Mutating a minibinder against a Cohaesibacter phosphatase domain protein

The target was a phosphotyrosine protein phosphatase I domain-containing protein from Cohaesibacter.

Target sequence: MTREATMLQTNILFVDETNNGRSILAEAYFNNGLMTEARAFSAGFSPTLELDPHVFDVLREEGIAPDDFCPKPIDVFLQAYSPRIDLIVGFKPMINAYKLPMFPHLPPVTHLTIEPAQDRIEQNGRRRAFRACFADVKMAVDRAMATGKLPNNQAA

Starting binder sequence: DPRDGVTVTIFFRDEGPDARSYIVVLLYFRGHTFSARIEDPDASEAEAREIADDLVDAFLRRHQ

The predicted pose of the binder on its target:
Amino acid sequence: MTREATMLQTNILFVDETNNGRSILAEAYFNNGLMTEARAFSAGFSPTLELDPHVFDVLREEGIAPDDFCPKPIDVFLQAYSPRIDLIVGFKPMINAYKLPMFPHLPPVTHLTIEPAQDRIEQNGRRRAFRACFADVKMAVDRAMATGKLPNNQAA
Amino acid sequence: DPRDGVTVTIFFRDEGPDARSYIVVLLYFRGHTFSARIEDPDASEAEAREIADDLVDAFLRRHQ
Repeated sequence: MTREATMLQTNILFVDETNNGRSILAEAYFNNGLMTEARAFSAGFSPTLELDPHVFDVLREEGIAPDDFCPKPIDVFLQAYSPRIDLIVGFKPMINAYKLPMFPHLPPVTHLTIEPAQDRIEQNGRRRAFRACFADVKMAVDRAMATGKLPNNQAA
Repeated sequence: DPRDGVTVTIFFRDEGPDARSYIVVLLYFRGHTFSARIEDPDASEAEAREIADDLVDAFLRRHQ
């Protein structure tokens, strides 16, 4: 098998401000247990140092191994040896969307509309804020796959 | 071979003497992805690769 055969998978990059909420949750949901023609990663403009404990808890509650994820800078995906990114997925609202660096191969950019978990804390408490964010992530990703906005990871 | 079909990318950034170095390990295997960020100001590239190997082994144990 050639490297191009291995790269038949479409690589998606979910990009947010801190890579410690909706972007990791979207990566995790998209990749959860599927052997697919597409794969997701995530990154942030200003990644936090550590994974938020509530992201960790939500992933564990959903049966997803939380040790598989970390906040990480976009720079990780700009290197010659990095996985090729075929689609960038931003979020609305997102303050720094206009600051995307130039990626190799010039991937197209699209968006999902999902309120950050952090913006829900005042009204719901932190734990429920992250659960509600993940519920919205699942719905938005499923809809995006069904409408062709994202590659269909469910090959139905 | 237990590592057959695993793709591993190691990103090592040395920010110089006044900033923190960090390691990001990306890997994927049979539809599973893994990423880990390790902030270690004293890690050499060789130490970074040893850490990455340990993370790969842990990942493969979780996803056999």

All structures and effects on binding are a model's plausible estimates, not measurements.

In the first trial, the binder bearing L27A/F34M was made with A58R as well, and was predicted to engage the target about as tightly as the starting design, which remained the reference, the best design so far. In the binder's third strand, F34 had rested against target D67 and D68, whereas M34 touched only D68. Binder positions 27 and 58 made no lasting contact before or after.

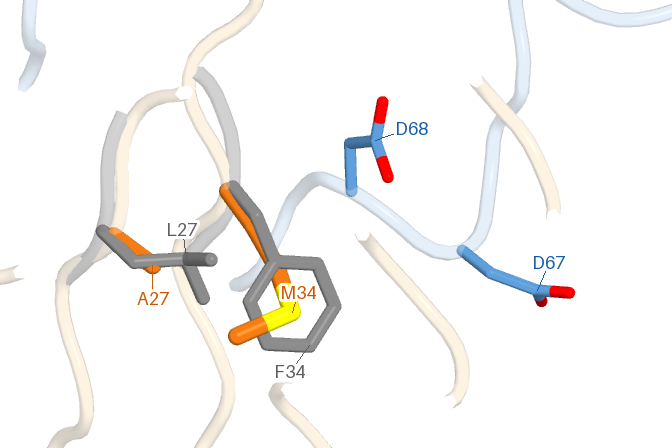
F34M and L27A near target D67 and D68, with old side chains gray, new ones orange and target residues blue. Only one of the repeated predictions is pictured each time, with dashes for its possible hydrogen bonds; the text follows the consensus of the predictions, so the two can differ.

The computed verdict on R13F/A58R was probably no real difference in affinity, and the reference stood. In the binder's first strand, R13 had formed a salt bridge with target D75, while F13 lay against D75 and V76. Nonpolar contact may have compensated for the lost charge pair. Binder R58 again stayed clear of the target.

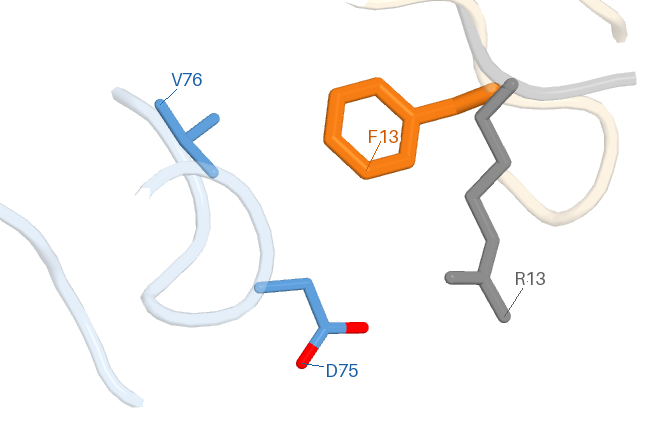
R13F with target D75 and V76.

When introduced into the reference, A19R/S21P/F34M had essentially no predicted effect on binding and was not retained. Binder loop positions 19 and 21 lay outside the interface, and M34 again kept target D68 while giving up D67. An aromatic ring at position 34 therefore seemed dispensable.

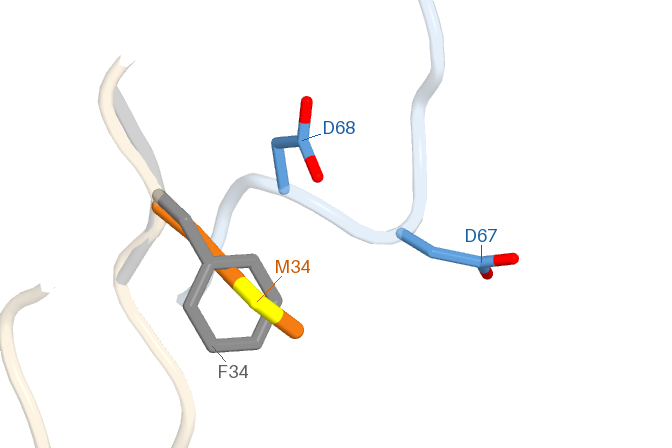
F34M with target D67 and D68.

For this binder, I10V/F34H/R37E was predicted to hinder binding and was discarded. The variant could not be placed reliably on the target, so only the old contacts offered clues. Binder I10 had grazed target Y81, F34 had met D67 and D68, and R37 had leaned on C70. Reversing the charge at position 37 may have been costly near this acidic loop, but the mutations were not tested separately.

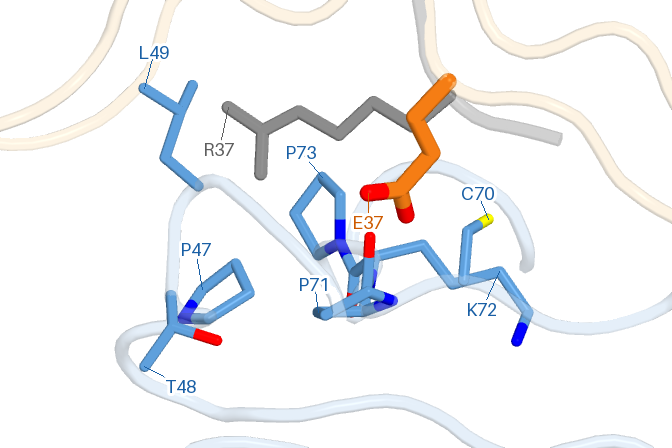
R37E, overlaid on the reference pose, near target L49, C70 and P71.

The binder bearing R13F/T33V was predicted to engage the target less tightly than the reference and was set aside. Its position on the target was uncertain. The pair removed the salt bridge from binder R13 to target D75, along with the hydroxyl of binder T33, a third-strand residue that had hydrogen-bonded to target N31 and touched R39. Losing both polar contacts might have mattered in this sequence background.

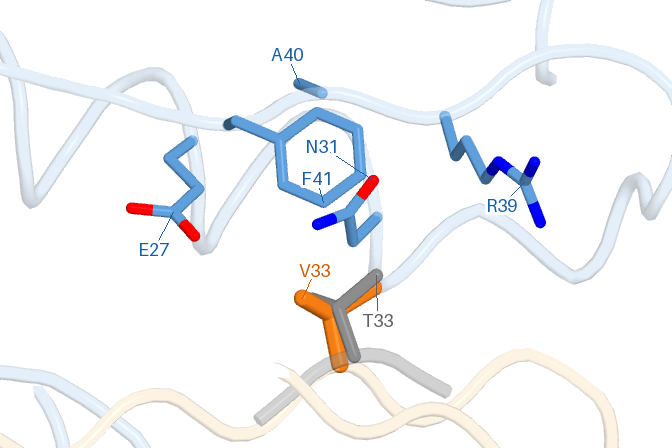
T33V near target N31, R39 and F41.

The model's reading of Y28M/T33F/R37K was a probable loss of affinity, with no dependable binding geometry, and the reference was kept. Binder Y28, in the second strand, had lain against target R39 and F41, close to where T33 met R39. Removing one ring and adding another could have spoiled that fit, while lysine shortened the binder side chain facing target C70.

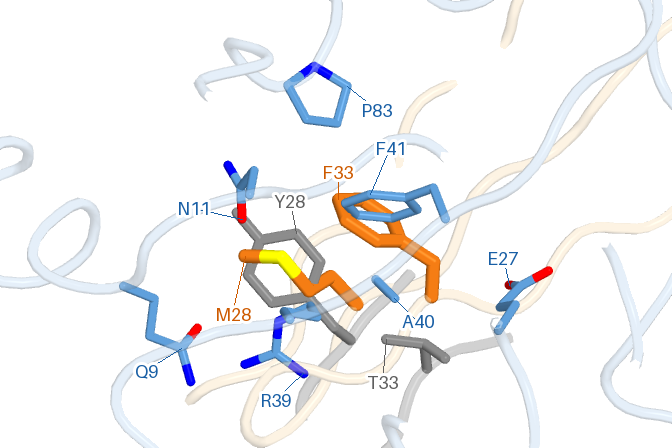
T33F and Y28M, overlaid on the reference pose, near target R39 and F41.

Introducing I10L/F29Y impaired predicted binding and left the docking unresolved, so neither mutation was kept. Binder I10 had only brushed target Y81, and F29 had made no persistent contact. The interface offered little explanation, although even conservative mutations can disturb a small protein's own packing.

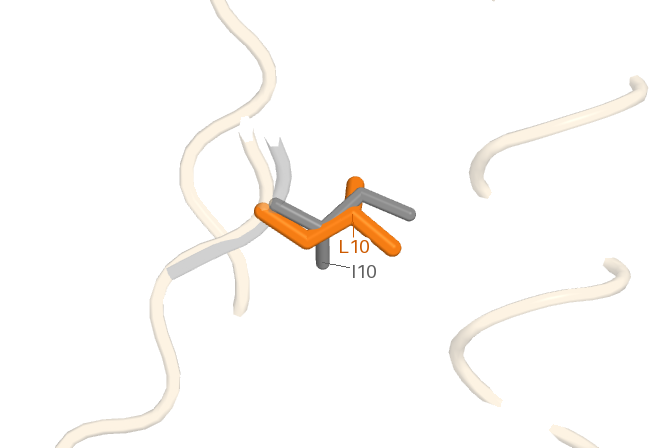
I10L, with no target residue close enough to be drawn.

The combination Y28N/S35T/R62K hindered binding in the model and was dropped, having yielded no reliable pose. Binder S35 had joined the backbone of target D68 through a main-chain hydrogen bond, and had also touched and hydrogen-bonded to K72. R62, on the binder's helix, had formed a salt bridge with target D68. Branching at position 35, altered salt-bridge geometry or loss of the binder's Y28 ring could each have contributed.

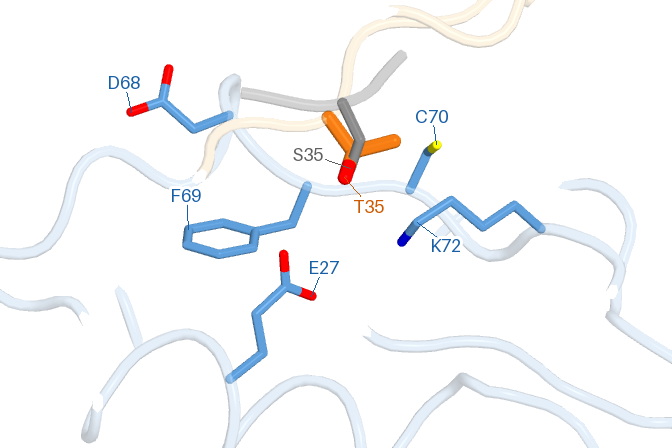
S35T, overlaid on the reference pose, near target D68, C70 and K72.

With F34H/S35Y, the binder was expected to hold the target less tightly than the reference, which was retained. No trustworthy complex emerged. Binder F34 and S35 had run alongside target D67 and D68, with the small serine also meeting K72. A tyrosine may have been too bulky where the two backbones approached so closely, although histidine's share was unknown.

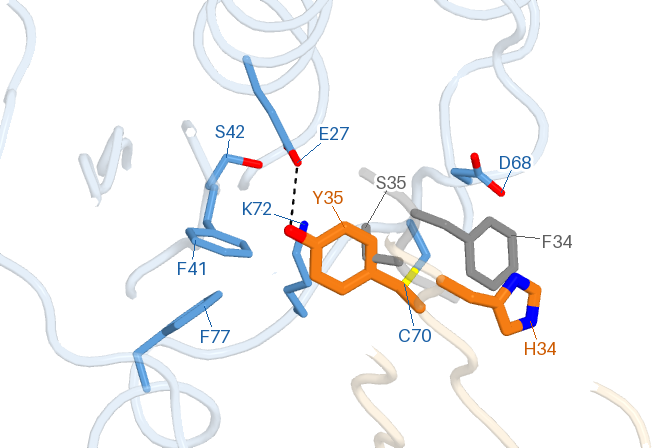
S35Y and F34H near target D68, C70 and K72.

The computed verdict on V24E/F34E was a likely drop in affinity, without a settled pose, and the pair was rejected. Binder V24, in the second strand, had nestled against target K72 and V76. One glutamate thus put charge into a largely nonpolar contact, and the other put it beside the like-charged target D67 and D68. Either could plausibly have been unfavorable.

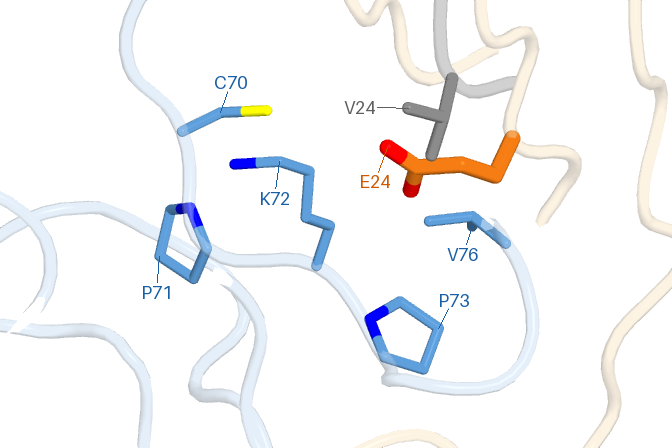
V24E near target K72, P73 and V76.

When introduced into the reference, T9R/I10V was predicted to impair binding and was not carried forward. Binder T9 had rested against target Y81, which I10 only skimmed. A long, charged arginine may have fitted this first-strand contact poorly, but the variant's placement was too uncertain to tell.

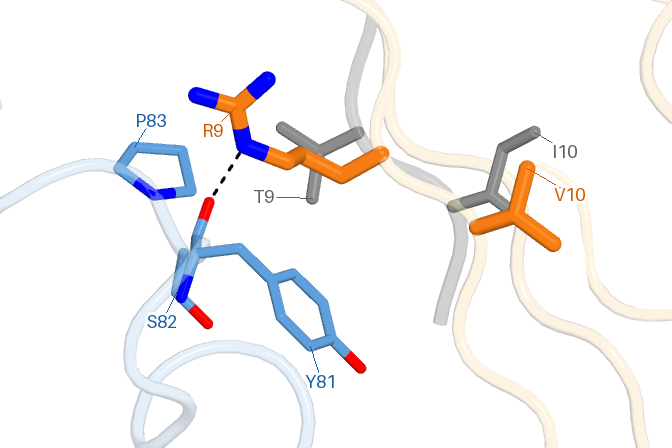
T9R and I10V near target Y81, S82 and P83.

For this binder, T7L/F11S/R30M hindered modelled binding, gave no credible pose and was abandoned. Binder T7 and R30 had made no regular contact, but F11 had spread across target D75, V76, Q79 and Y81. Serine could not cover that surface, making loss of the ring the likeliest cause, though not an isolated one.

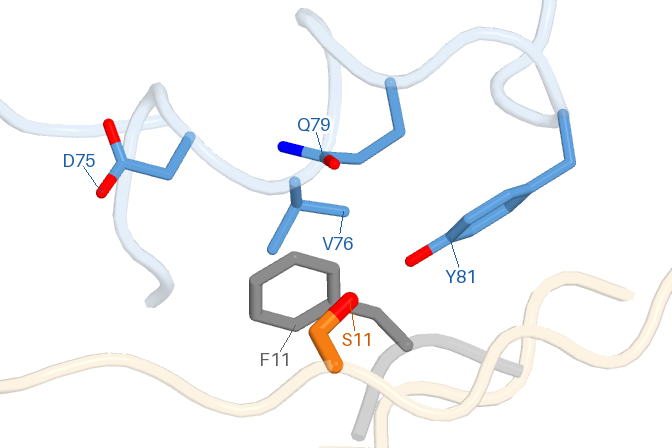
F11S, overlaid on the reference pose, with target D75, V76, Q79 and Y81.

The binder bearing R13W/T33E/F59Y was predicted to engage the target less tightly, so the starting design remained the reference. The docking was again ambiguous. Tryptophan removed the binder's charge pair with target D75, and glutamate replaced the threonine beside target N31 and R39. Any attraction to R39 was apparently insufficient. Binder F59, in the helix, had made only glancing contact with target D68.

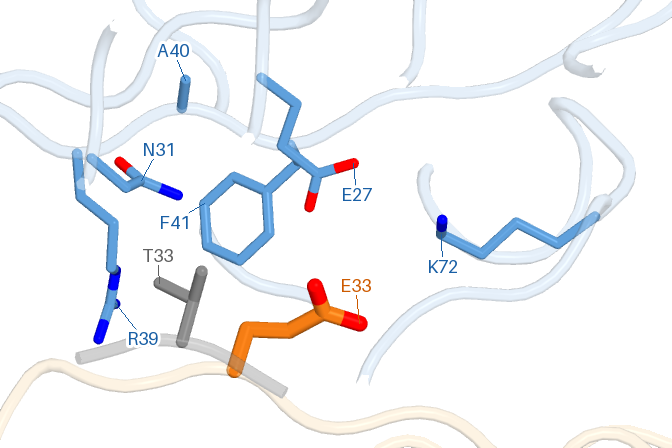
T33E near target E27, N31, R39 and F41.

The model's reading of R13F/T33V/I38R was a large gain in affinity, and this variant became the reference. Binder F13 exchanged the salt bridge for contact with target P73, D75 and V76, while V33 gave up the hydrogen bond to target N31 and lay against R39 and F41. Both thus offered nonpolar surface to target rings and aliphatic groups. New hydrogen bonds joined the backbone of binder G31 to target Q9, and that of binder S35 to the backbone of target F69.

Yet R13F/T33V alone had lowered predicted affinity, so I38R made the difference in this background. Binder position 38 had no sustained contact as either residue. It may have acted through the conformation of the third strand, but the contacts did not explain its effect.

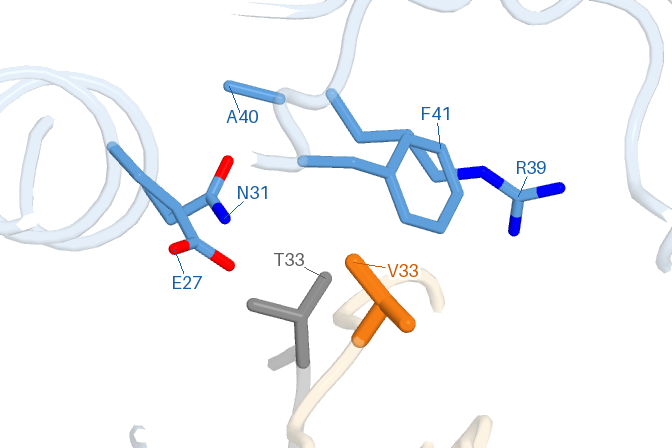
T33V near target N31, R39 and F41.

Adding D40G/E47D/H63Y to the new reference severely impaired predicted binding, and the mutations were discarded. H63, near the end of the binder's helix, had touched and hydrogen-bonded to target D68, whereas Y63 made no stable contact. Neighboring binder R62 also lost target D67. A weakened helix contact was a plausible cause, although binder positions 40 and 47, both outside the interface, could have affected the fold.

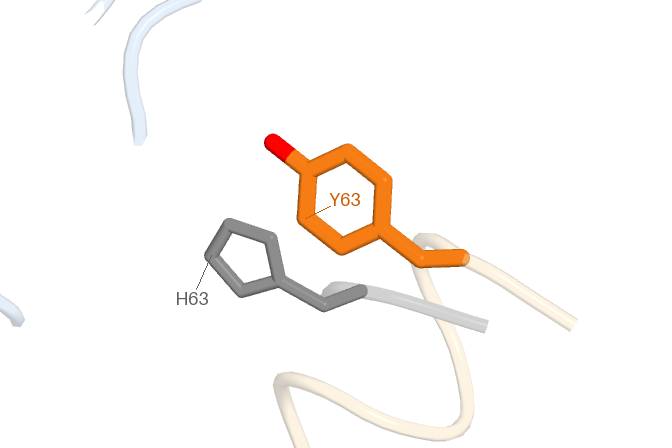
H63Y, with the old binder overlaid on the new pose and no target residue close enough to be drawn.

For this binder, F13D/V33P was predicted to hinder binding greatly and was rejected. Binder D13 replaced the ring's contacts with a negative charge close to target D75, a likely repulsion. Binder P33 kept target R39 and F41 and added N31 and M35, but proline lacks a backbone amide hydrogen and suits strands poorly. Binder F11 also slipped away from target Y81 and S82.

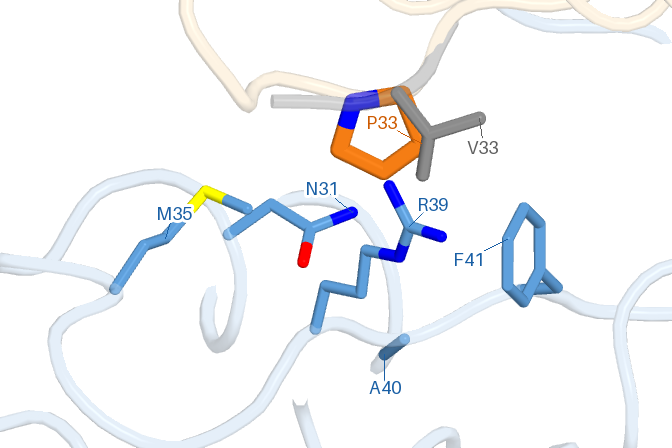
V33P with target N31, M35, R39 and F41.

The binder bearing F13P/V33I was expected to engage the target far less tightly than the reference, which was kept. Binder I33 preserved the contacts with target R39 and F41, but P13 lost those with P73, D75 and V76, and binder F11 again left target Y81 and S82. Together with the previous trial, this suggested that F13 helped seat the first strand, although position 33 had changed both times.

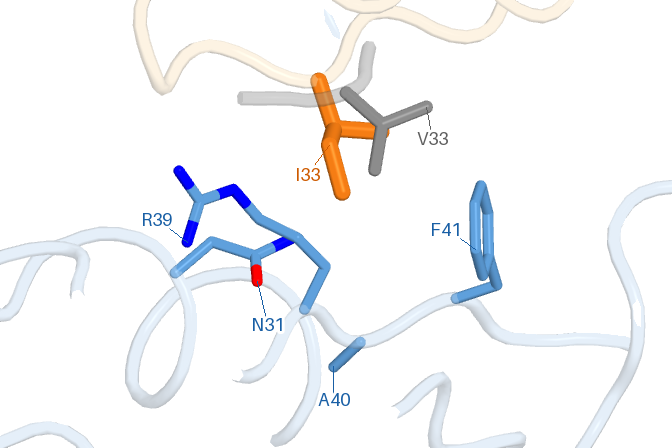
V33I near target R39 and F41.

The computed verdict on V24I/S35T was probably a loss of affinity, and the reference stood. Binder I24 met target K72 and V76 just as valine had. Binder T35 kept its main-chain bond to target D68 and added another bond to that backbone, but lost the one to F69. Binder R37 also lost hydrogen bonds to the backbone of target T48 and P71. The extra bulk at either position may have displaced the third strand.

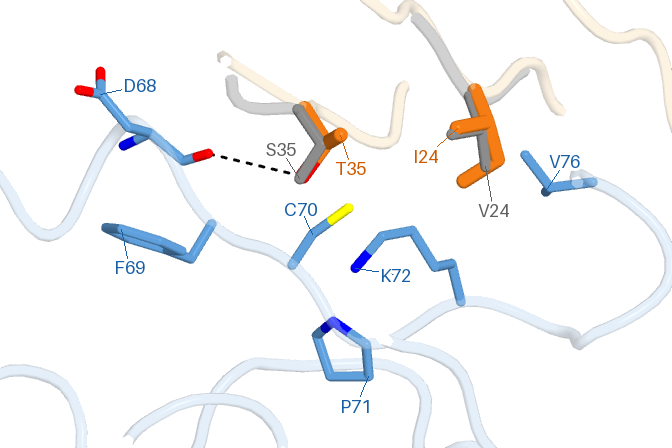
S35T and V24I near target D68, F69, K72 and V76.

When introduced into the reference, G5E/F34M improved predicted binding, and both mutations were kept. Binder M34 touched target D68 as F34 had, and loop position 5 stayed outside the interface. Binder S35 gained a hydrogen bond to target K72, while the bonds to target Q9 and F69 disappeared, suggesting that neither was essential. These shifts did not clearly explain the gain. F34M had appeared in two neutral variants of the starting design, so the credit could not be assigned to either mutation alone.

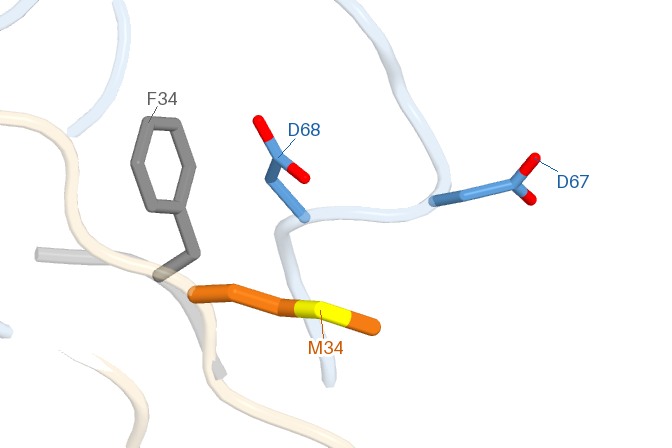
F34M with target D67 and D68.

This design, carrying G5E/R13F/T33V/F34M/I38R, was the best overall. It had a confidently modelled interface and was predicted to bind far better than the starting design.

Final binder sequence: DPRDEVTVTIFFFDEGPDARSYIVVLLYFRGHVMSARREDPDASEAEAREIADDLVDAFLRRHQ

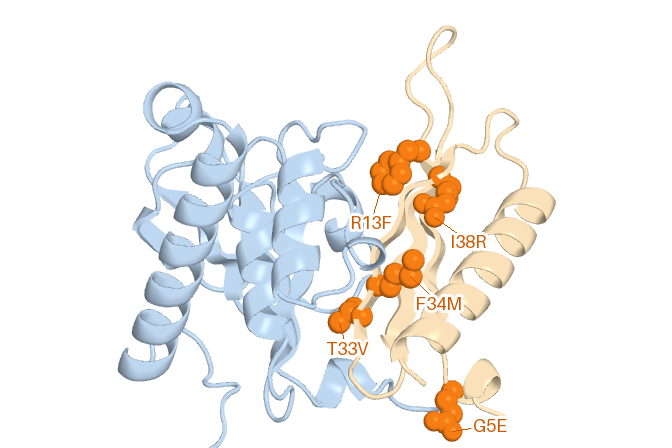
The final complex, with the target pale blue, the binder pale orange and side chains that differ from the start as orange spheres.

The predictions favored a largely nonpolar sheet face against the target surface running from K72 to P83. Binder F11 and F13 supplied aromatic rings around target V76, with T9 against Y81 and the aliphatic V24 and L26 completing the patch. Binder Y28 and the small, nonpolar V33 covered target R39, with V33 also reaching F41. Target D68 served as a polar anchor, engaging the backbone of binder S35, the positive charge of R62 and the side chain of H63. Methionine or phenylalanine suited binder position 34, and R37 reached target L49 and C70. The mutations at positions 13 and 33 were favored as a pair only alongside R38, which lay outside the interface.

The predictions disfavored variants that placed acidic residues at binder positions 13, 24, 34 or 37, put proline in the contacting strands, enlarged S35, removed the rings at positions 11 or 28, or replaced R62 or H63. Because these mutations always came in combinations, each remained an inferred risk rather than an isolated effect.